# Shaping an antibody against the periostin FAS1 domain

The surface this antibody Fv covers on the FAS1 domain of mouse periostin is a largely helical patch, where hydrophobic side chains lie among acidic ones. All structures and outcomes here are computed predictions, and no binding has been measured.

Target sequence: EKSLHDKLRQDKRFSIFLSLLEAADLKDLLTQPGDWTLFAPTNDAFKGMTSEERELLIGDKNALQNIILYHLTPGVYIGKGFEPGVTNILKTTQGSKIYLKGVNETLLVNELKSKESDIMTTNGVIHVVDKLL

Starting design: VH: QVQLVQSGAEVKKPGSSVKVSCKASGGTLTSPYVSWVRQAPGQGLEYLGWINPDNGKTKYNEKFKGRVTITADKSTSTAYMELSSLRSEDTAVYYCARPEYSSPIPGEFVDYWGQGTMVTVSS VL: DVVMTQSPLSLPVTLGQPASISCRSSQSLLNSYGNSALYWFQQRPGQSPRRLIYKASDRDSGVPDRFSGSGSGTDFTLKISRVEAEDVGVYYCMQGLKLILTFGQGTKLEIK

A model of the two together, with the target as the first chain:
């Protein structure tokens, strides 16, 4: 019985993302009650960032919050539940659109292949991405 | 609409300094960054650097390192660019620029532009 | 330093005809967010620059749809489908990948 937060905390692939939540004053975001879909970026999503890019990422808290909130969508959207090949348009918590499509048992998020999908939690579902969205 | 209003034109002698101001008015901008760009007469655009007034960090184009100083006063929403040891090739229009929206992407720091300040360096 | 090279540097165009401006960067402009950090600006005579295109292809608010941007990596193009008299000015590409931004030389668009 693990929340979104518990699942990420127990997996070292998400240590950078969790630190960004704290830097953005969003440390409690993933414990919020409800039914959520999280597109969780692994540490590999940050691997190509220079120190300068990372400085800019955290130098504007509003910008960081918007980036983080783009990875969260109200509602539970299971990749296996999508009609194959049909693009589904959702509105993220940040407010902008995100595009989901199931192809050959793989969930595409803005045309990026998810690393892993349909990880169920007590307050939502996690889809793992290797790029920052 | 937010407007960036810059100080007036200046005529300077070689070897002196100039300080140009840039004030935001007519709204609130969420991004802290302020950038400076210049344009010599009949020439293209050249980036000088930026300041983040919230943490005091600056970044300068190495071409101007040692001669350019960018500062800001958060209480008056005013940024300043000072260029020292002026040369005739420093004759240019100097622009400030700011992001419209908060973004971590450097290219999005130059959405709003001031009207420009002509600085003429002649002996 | 990322060098930005525009061609042509002078572009006389007949009113109502298409115009095309090329911009090449010395290195890939793909950023860590998966976007091309390439921007296009218009500077009308006597005015400050105005952003037209961001992320290589996205039009800024209020920019007419006759302006379009395309390209990726190192090669980019700005197109004007039907040039109007108000389009006269200098067009600059800019890389926004590095902390110190760099611009192309500019392309002066004129009505012939």
């Amino acid at each position: 019985e693990k929340s979104l937060h518990d699942k990420l905390r127990q997996d070292k692939r998400f240590s950078i993302f969790l630190s960004l939540l704290e830097a953005a004053d969003l440390k409690d975001l993933l414990t919020q009650p409800g039914d959520w879909t999280l597109f969780a970026p692994t540490n590999d999503a940050f691997k190509g960032m220079t120190s300068e890019e990372r400085e800019l990422l955290i130098g504007d808290k509003n910008a960081l919050q918007n980036i983080i909130l783009y990875h969260l969508t109200p509602g539970v959207y299971i990749g296996k539940g999508f009609e194959p090949g049909v693009t589904n348009i959702l509105k993220t918590t940040q407010g902008s659109k995100i595009y989901l499509k199931g192809v050959n048992e793989t969930l595409l998020v803005n045309e990026l292949k998810s690393k892993e999908s349909d990880i169920m939690t007590t307050n939502g579902v996690i889809h793992v991405v290797d790029k920052l969205l | 609409q937010v407007q960036l209003v810059q100080s007036g034109a200046e005529v300077k002698k070689p070897g002196s300094s100039v300080k140009v101001s840039c004030k935001a008015s007519g709204g609130t901008l969420t991004s802290p960054y302020v950038s400076w760009v210049r344009q010599a007469p009949g020439q293209g655009l050249e980036y000088l650097g930026w300041i983040n007034p919230d943490n005091g960090k600056t970044k300068y184009n190495e071409k101007f390192k040692g001669r350019v100083t960018i500062t800001a006063d958060k209480s008056t929403s005013t940024a300043y660019m000072e260029l020292s040891s002026l040369r005739s090739e420093d004759t240019a229009v100097y622009y400030c620029a700011r992001p419209e929206y908060s973004s971590p992407i450097p290219g999005e720091f130059v959405d709003y532009w001031g009207q420009g300040t002509m600085v003429t360096v002649s002996s | 330093d990322v060098v930005m090279t525009q061609s042509p540097l002078s572009l006389p165009v007949t009113l109502g005809q298409p115009a095309s401006i090329s911009c090449r960067s010395s290195q890939s402009l793909l950023n860590s967010y998966g976007n091309s950090a390439l921007y296009w600006f218009q500077q009308r005579p006597g005015q400050s620059p105005r952003r037209l295109i961001y992320k290589a292809s996205d039009r800024d608010s209020g920019v007419p749809d006759r302006f379009s941007g395309s390209g990726s990596g190192t090669d980019f193009t700005l197109k004007i489908s039907r040039v109007e008299a108000e389009d006269v000015g200098v067009y600059y590409c800019m890389q926004g990948l590095k902390l110190i931004l760099t611009f192309g030389q500019g392309t002066k668009l004129e009505i012939k």

Numbering is sequential along each chain. Binder residues are labelled heavy or light, and all others belong to the target. Initially, heavy Tyr33, heavy Trp50 and CDR-H3 gather around target Leu56, while CDR-L1 covers Met49.

## Round 1: heavy Tyr101Arg, heavy Ser102Gly, light Leu99Ala

Problem: In CDR-H3, heavy Tyr101 has no stable contact, while heavy Ser102 hydrogen-bonds to Asp60 and touches Asn62 and Ala63. Light Leu99 in CDR-L3 rests on Glu52 and Leu56. What does replacing all three do?

Solution: The design ranks better and becomes the current lead. Light Ala99 touches Glu52 and adds a backbone hydrogen bond to it, heavy Gly102 only grazes the target, and heavy Arg101 finds no steady partner. Heavy Pro104 gains Leu57. Smaller side chains may let the loops settle, but no mutation can be credited individually.

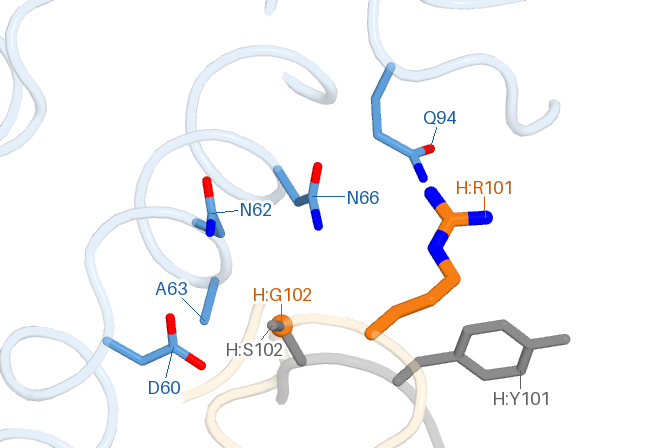
Heavy Ser102Gly and heavy Tyr101Arg near Asp60, Asn62 and Ala63, with old side chains gray, new ones orange and target residues blue. Throughout, dashed lines are the polar contacts of just the one model drawn; some don't hold up in repeat predictions, and the text doesn't count them.

## Round 2: heavy Thr30Gln

Problem: Heavy Thr30 in CDR-H1 brushes Asp60 and Asn62. How does a longer polar side chain fare?

Solution: The predicted effect is positive, and the mutation is kept. Glutamine makes the same faint contacts, so they do not explain the gain.

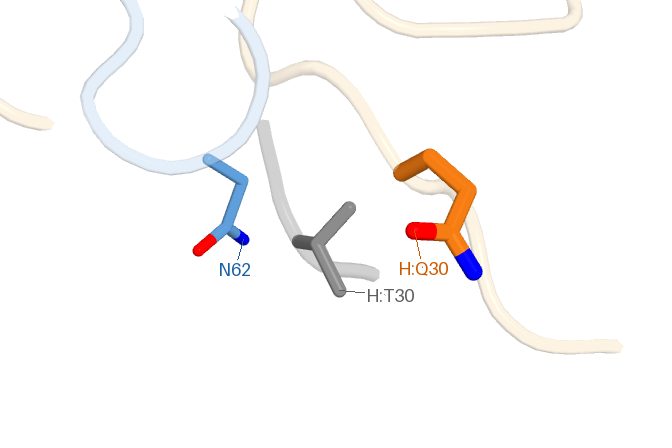
Heavy Thr30Gln beside Asn62.

## Round 3: heavy Gln30His, heavy Tyr33Asn, light Tyr33Leu

Problem: Heavy Gln30 grazes Asp60 and Asn62, heavy Tyr33 lies against Leu56, and light Tyr33 covers Met49 and Leu132. What happens when all change?

Solution: The predicted loss is large, and the lead stands. Heavy His30 hydrogen-bonds to Asn62, but heavy Asn33 loses Leu56, light Leu33 loses Met49, and heavy Asp54 approaches the like-charged Asp60. Reduced hydrophobic cover is a plausible cause, though the mutations cannot be separated here.

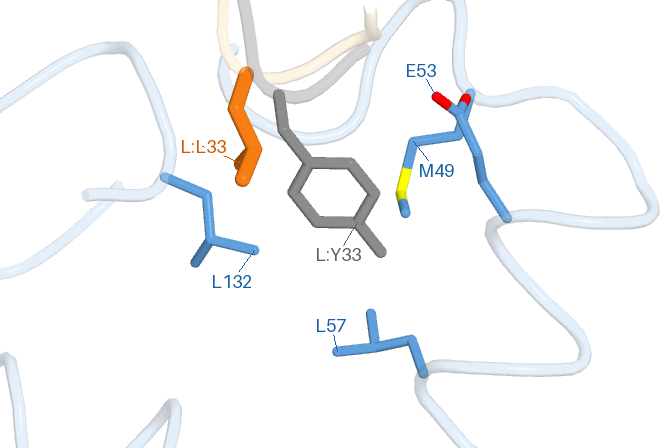
Light Tyr33Leu among Met49, Glu53, Leu57 and Leu132.

## Round 4: heavy Ser31His

Problem: Heavy Ser31 in CDR-H1 hydrogen-bonds to Asp60. What does an imidazole ring change?

Solution: It scores slightly above the current lead and is carried forward. Histidine keeps the bond and also packs against Asp60 and Asn62, although so small a gain is weak evidence that this packing matters.

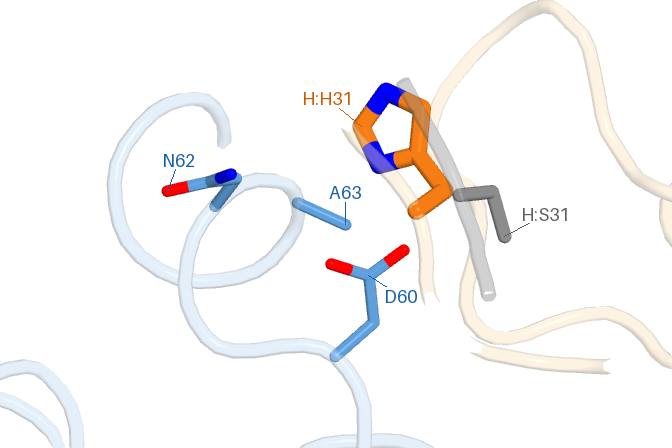
Heavy Ser31His with Asp60, Asn62 and Ala63.

## Round 5: heavy Glu100Leu

Problem: Heavy Glu100 in CDR-H3 has no lasting target contact. Does removing its charge matter?

Solution: The ranking is essentially unchanged, and glutamate stays. Leucine also finds no partner, probably because the position lies away from the target.

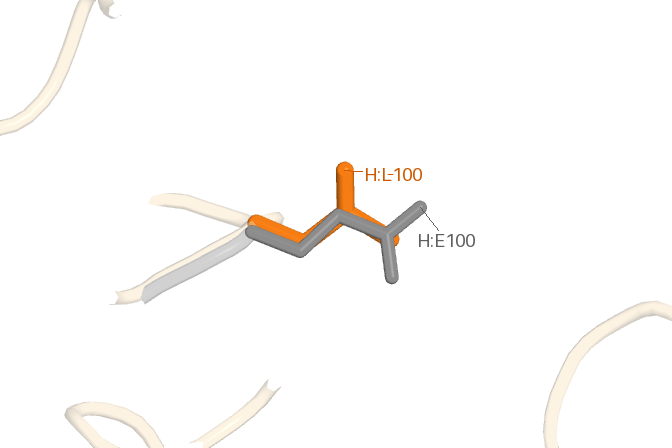
Heavy Glu100Leu, with no target residue close enough to draw.

## Round 6: light Lys98Asn

Problem: Light Lys98 in CDR-L3 just reaches Glu52. How does a neutral amide compare?

Solution: The predicted effect is neutral, and lysine stays. Asparagine has no stable contact, and light Ser32 loses contacts with Gly48, Met49 and Glu53. The glancing approach of lysine to the acid apparently adds little.

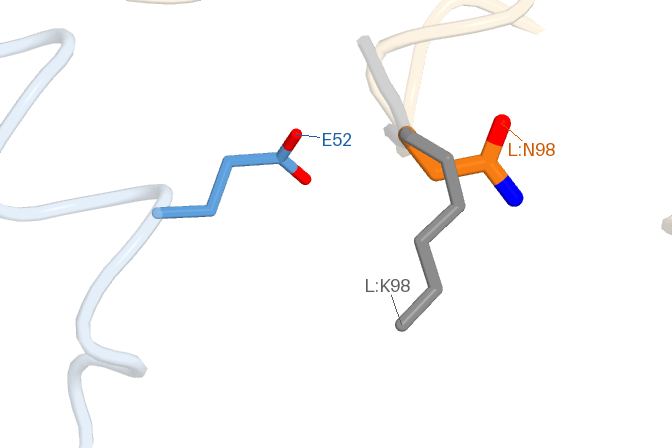
Light Lys98Asn near Glu52.

## Round 7: heavy Gln30Thr, heavy Gly102Ser, light Ala99Leu

Problem: In the current lead, heavy Gln30 hydrogen-bonds to Asn62, heavy Gly102 skims Asp60 and Ala63, and light Ala99 engages Glu52. What does restoring their starting residues do?

Solution: The design ranks far worse and is dropped. It cannot be placed on the target with confidence, so there are no contacts to interpret or to assign blame by.

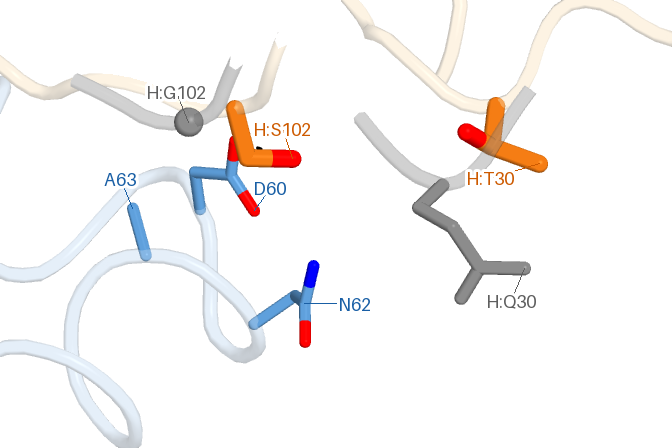
Heavy Gly102Ser and heavy Gln30Thr with Asp60, Asn62 and Ala63.

## Round 8: heavy His31Lys

Problem: Heavy His31 bonds to Asp60 and lies against it and Asn62. What does a positive charge do beside this acid?

Solution: It scores level with the lead, which stays. Lysine merely brushes Asp60, forming no salt bridge, while heavy Arg101 reaches Gln94 and Ser96. The histidine contacts seem replaceable.

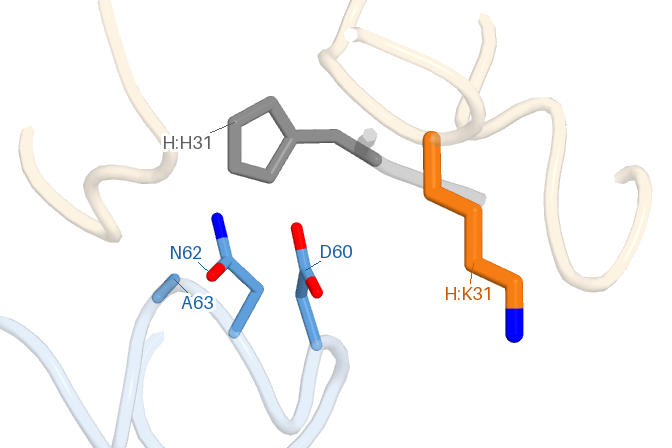
Heavy His31Lys near Asp60, Asn62 and Ala63.

## Round 9: heavy His31Tyr

Problem: How does a larger ring compare with heavy His31 against Asp60 and Asn62?

Solution: There is a slight predicted loss, so histidine remains. Tyrosine touches Asn62 and hydrogen-bonds to Asn66 but leaves Asp60, and heavy Tyr33 loses Leu56. The extra bulk may shift the loop.

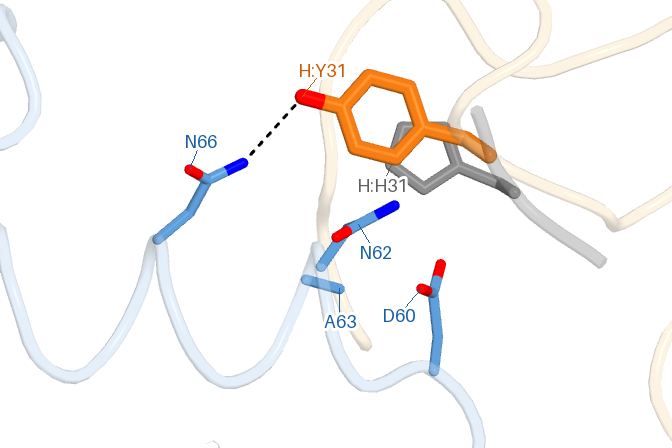
Heavy His31Tyr with Asp60, Asn62 and Asn66.

## Round 10: light Tyr33Phe

Problem: Light Tyr33 in CDR-L1 sits on Met49 and Leu132. What follows from removing its hydroxyl?

Solution: The variant scores far below the lead and is discarded. Phenylalanine still touches both residues, while heavy Pro104 loses Ile67 and light Ser32 loses Gly48 and Met49. The hydroxyl may help position the interface, but the explanation is incomplete, since those serine contacts vanish without cost in round 6.

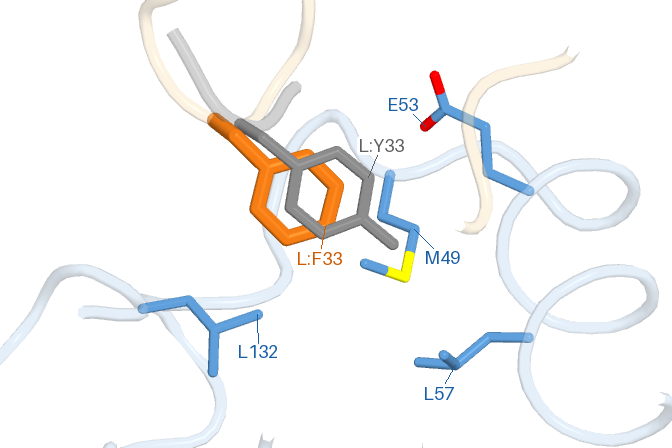
Light Tyr33Phe among Met49, Glu53, Leu57 and Leu132.

## Round 11: heavy Gln30Thr

Problem: Heavy Gln30 hydrogen-bonds to Asn62 through backbone and side chain. What does reverting it alone do?

Solution: The predicted effect is negative, and glutamine stays. Threonine makes no steady contact, and heavy His31 and heavy Pro32 lose Asp60, suggesting that glutamine's reach helps seat CDR-H1. The loss is milder than in round 7, so one or both of the other reversions probably contribute there.

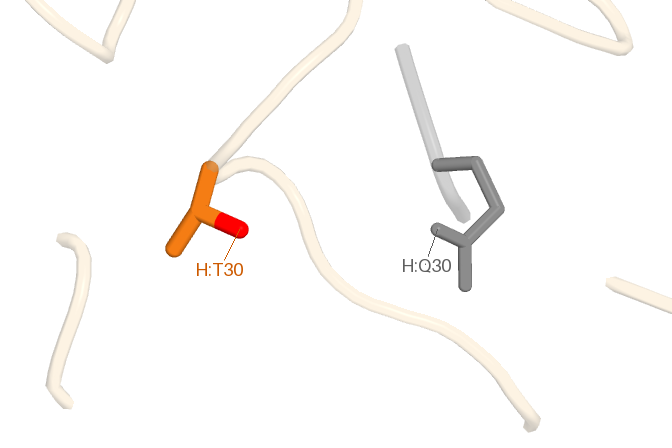
Heavy Gln30Thr, with the old binder overlaid on the new pose and no target residue near enough to draw.

## Round 12: heavy Tyr33Val

Problem: Heavy Tyr33 in CDR-H1 presses on Leu56. How does a small, branched hydrophobic residue fare?

Solution: It ranks far worse and is rejected. No reliable pose emerges, perhaps because valine is too short to cover Leu56.

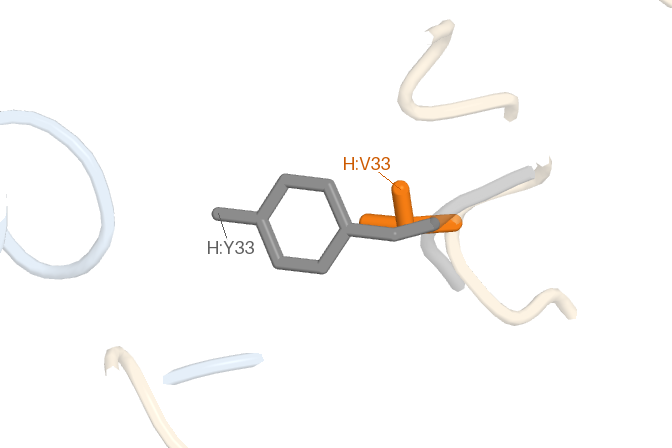
Heavy Tyr33Val, with the old binder overlaid on the new pose and no target residue within drawing range.

## Round 13: light Tyr33Lys

Problem: Light Tyr33 contacts Met49 and Leu132, near acidic Glu53. What happens with a flexible, positive side chain?

Solution: A large predicted loss leaves the lead in place. Lysine holds no stable contact, and heavy Pro104 again loses Ile67. Taken with phenylalanine, this suggests that the site favors ring and hydroxyl together.

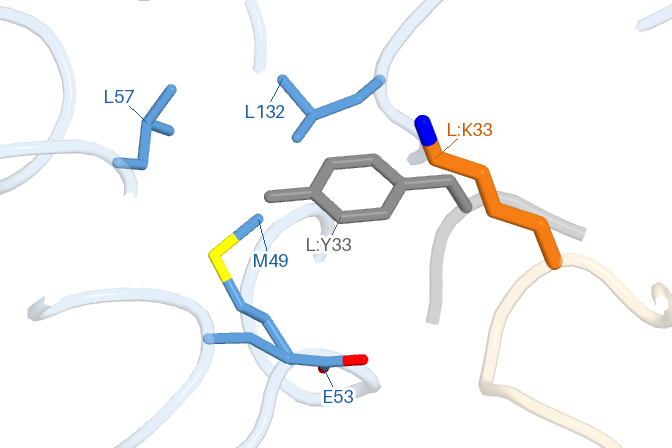
Light Tyr33Lys with Met49, Glu53, Leu57 and Leu132.

## Round 14: heavy Tyr33Trp

Problem: What does enlarging the ring of heavy Tyr33 over Leu56 do?

Solution: The design ranks about the same, and tyrosine stays. Tryptophan covers Leu56, though heavy Trp50 no longer does. The site appears to accommodate a bigger aromatic group.

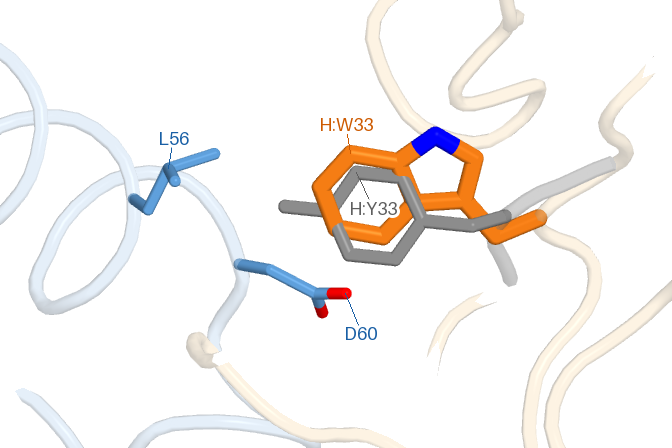
Heavy Tyr33Trp near Leu56 and Asp60, with the old binder overlaid on the new pose.

## Round 15: heavy Tyr33Phe

Problem: Heavy Tyr33 rests on Leu56. Does its hydroxyl matter?

Solution: There is no clear predicted change, and the lead is retained. Phenylalanine packs against Leu56 and Asp60. Three aromatic residues perform alike while valine falls far short, so the ring is probably what counts.

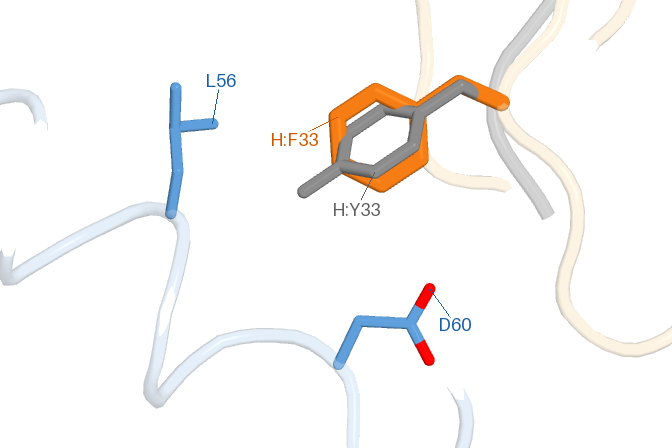
Heavy Tyr33Phe near Leu56 and Asp60, with the old binder overlaid on the new pose.

## Round 16: heavy His31Ile

Problem: Heavy His31 meets polar Asp60 and Asn62. How does a nonpolar replacement compare?

Solution: It scores on a par with the lead and is not adopted. Isoleucine has no steady contact, while heavy Tyr33 gains Asp60 and heavy Arg101 bonds to Ser96. Other residues may compensate.

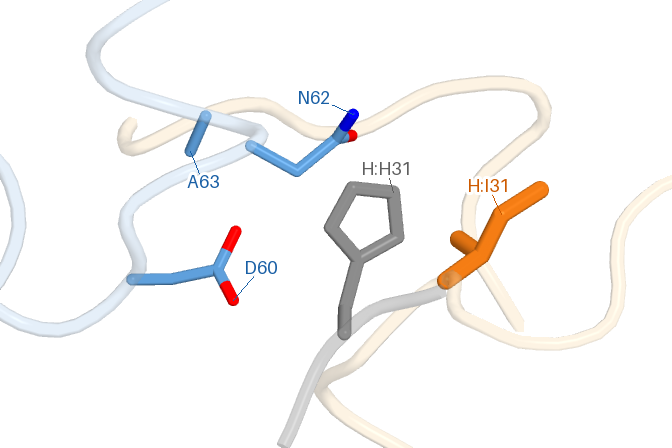
Heavy His31Ile with Asp60, Asn62 and Ala63.

## Round 17: light Leu97Met

Problem: Light Leu97 in CDR-L3 grazes Glu52. What does an unbranched side chain of similar size do?

Solution: The predicted effect is strongly negative, and leucine stays. No dependable pose is found. The faint original contact cannot explain this, but leucine may support the loop's shape.

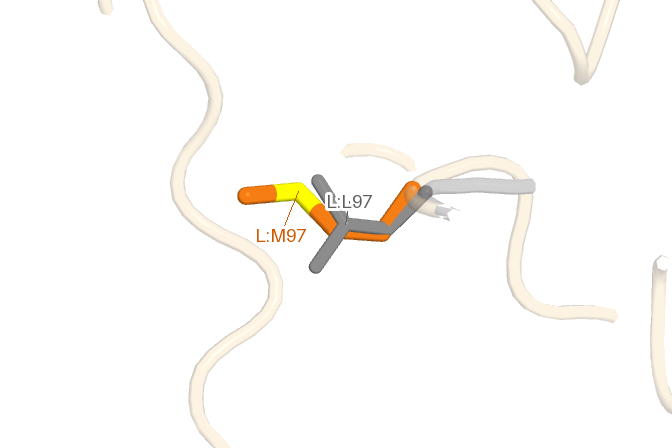
Light Leu97Met, with the old binder overlaid on the new pose and no target residue close enough to show.

## The resulting design

The best design is the lead from round 4, carrying heavy Thr30Gln, Ser31His, Tyr101Arg and Ser102Gly, plus light Leu99Ala. It ranks far better than the start, and its predicted interface is moderately confident.

Final design: VH: QVQLVQSGAEVKKPGSSVKVSCKASGGTLQHPYVSWVRQAPGQGLEYLGWINPDNGKTKYNEKFKGRVTITADKSTSTAYMELSSLRSEDTAVYYCARPERGSPIPGEFVDYWGQGTMVTVSS VL: DVVMTQSPLSLPVTLGQPASISCRSSQSLLNSYGNSALYWFQQRPGQSPRRLIYKASDRDSGVPDRFSGSGSGTDFTLKISRVEAEDVGVYYCMQGLKAILTFGQGTKLEIK

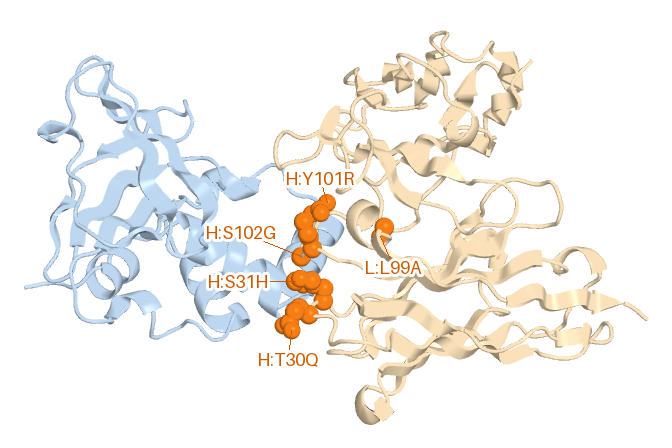
The whole final complex, with the target pale blue, the binder pale orange and side chains that differ from the start as orange spheres.

## What this target wants

The predictions favor aromatic cover for two hydrophobic spots. Over Leu56, heavy position 33 accepts tyrosine, phenylalanine or tryptophan, alongside the untested heavy Trp50, Pro106 and Phe109. Over Met49 and Leu132, light position 33 prefers tyrosine to every replacement tried.

Around the polar rim, they favor heavy Gln30 facing Asn62 and, judged only as a pair, the small heavy Gly102 and light Ala99. Heavy Lys57 and heavy Lys59, also untested, form modelled salt bridges with Glu55 and Glu52. Heavy position 31 is fairly tolerant, and heavy 100 and light 98 each accept the one substitution tried.

The predictions argue against shrinking heavy Tyr33 to valine, removing the hydroxyl or ring of light Tyr33, shortening heavy Gln30 to threonine, and exchanging light Leu97 for methionine, even though that leucine hardly meets the target.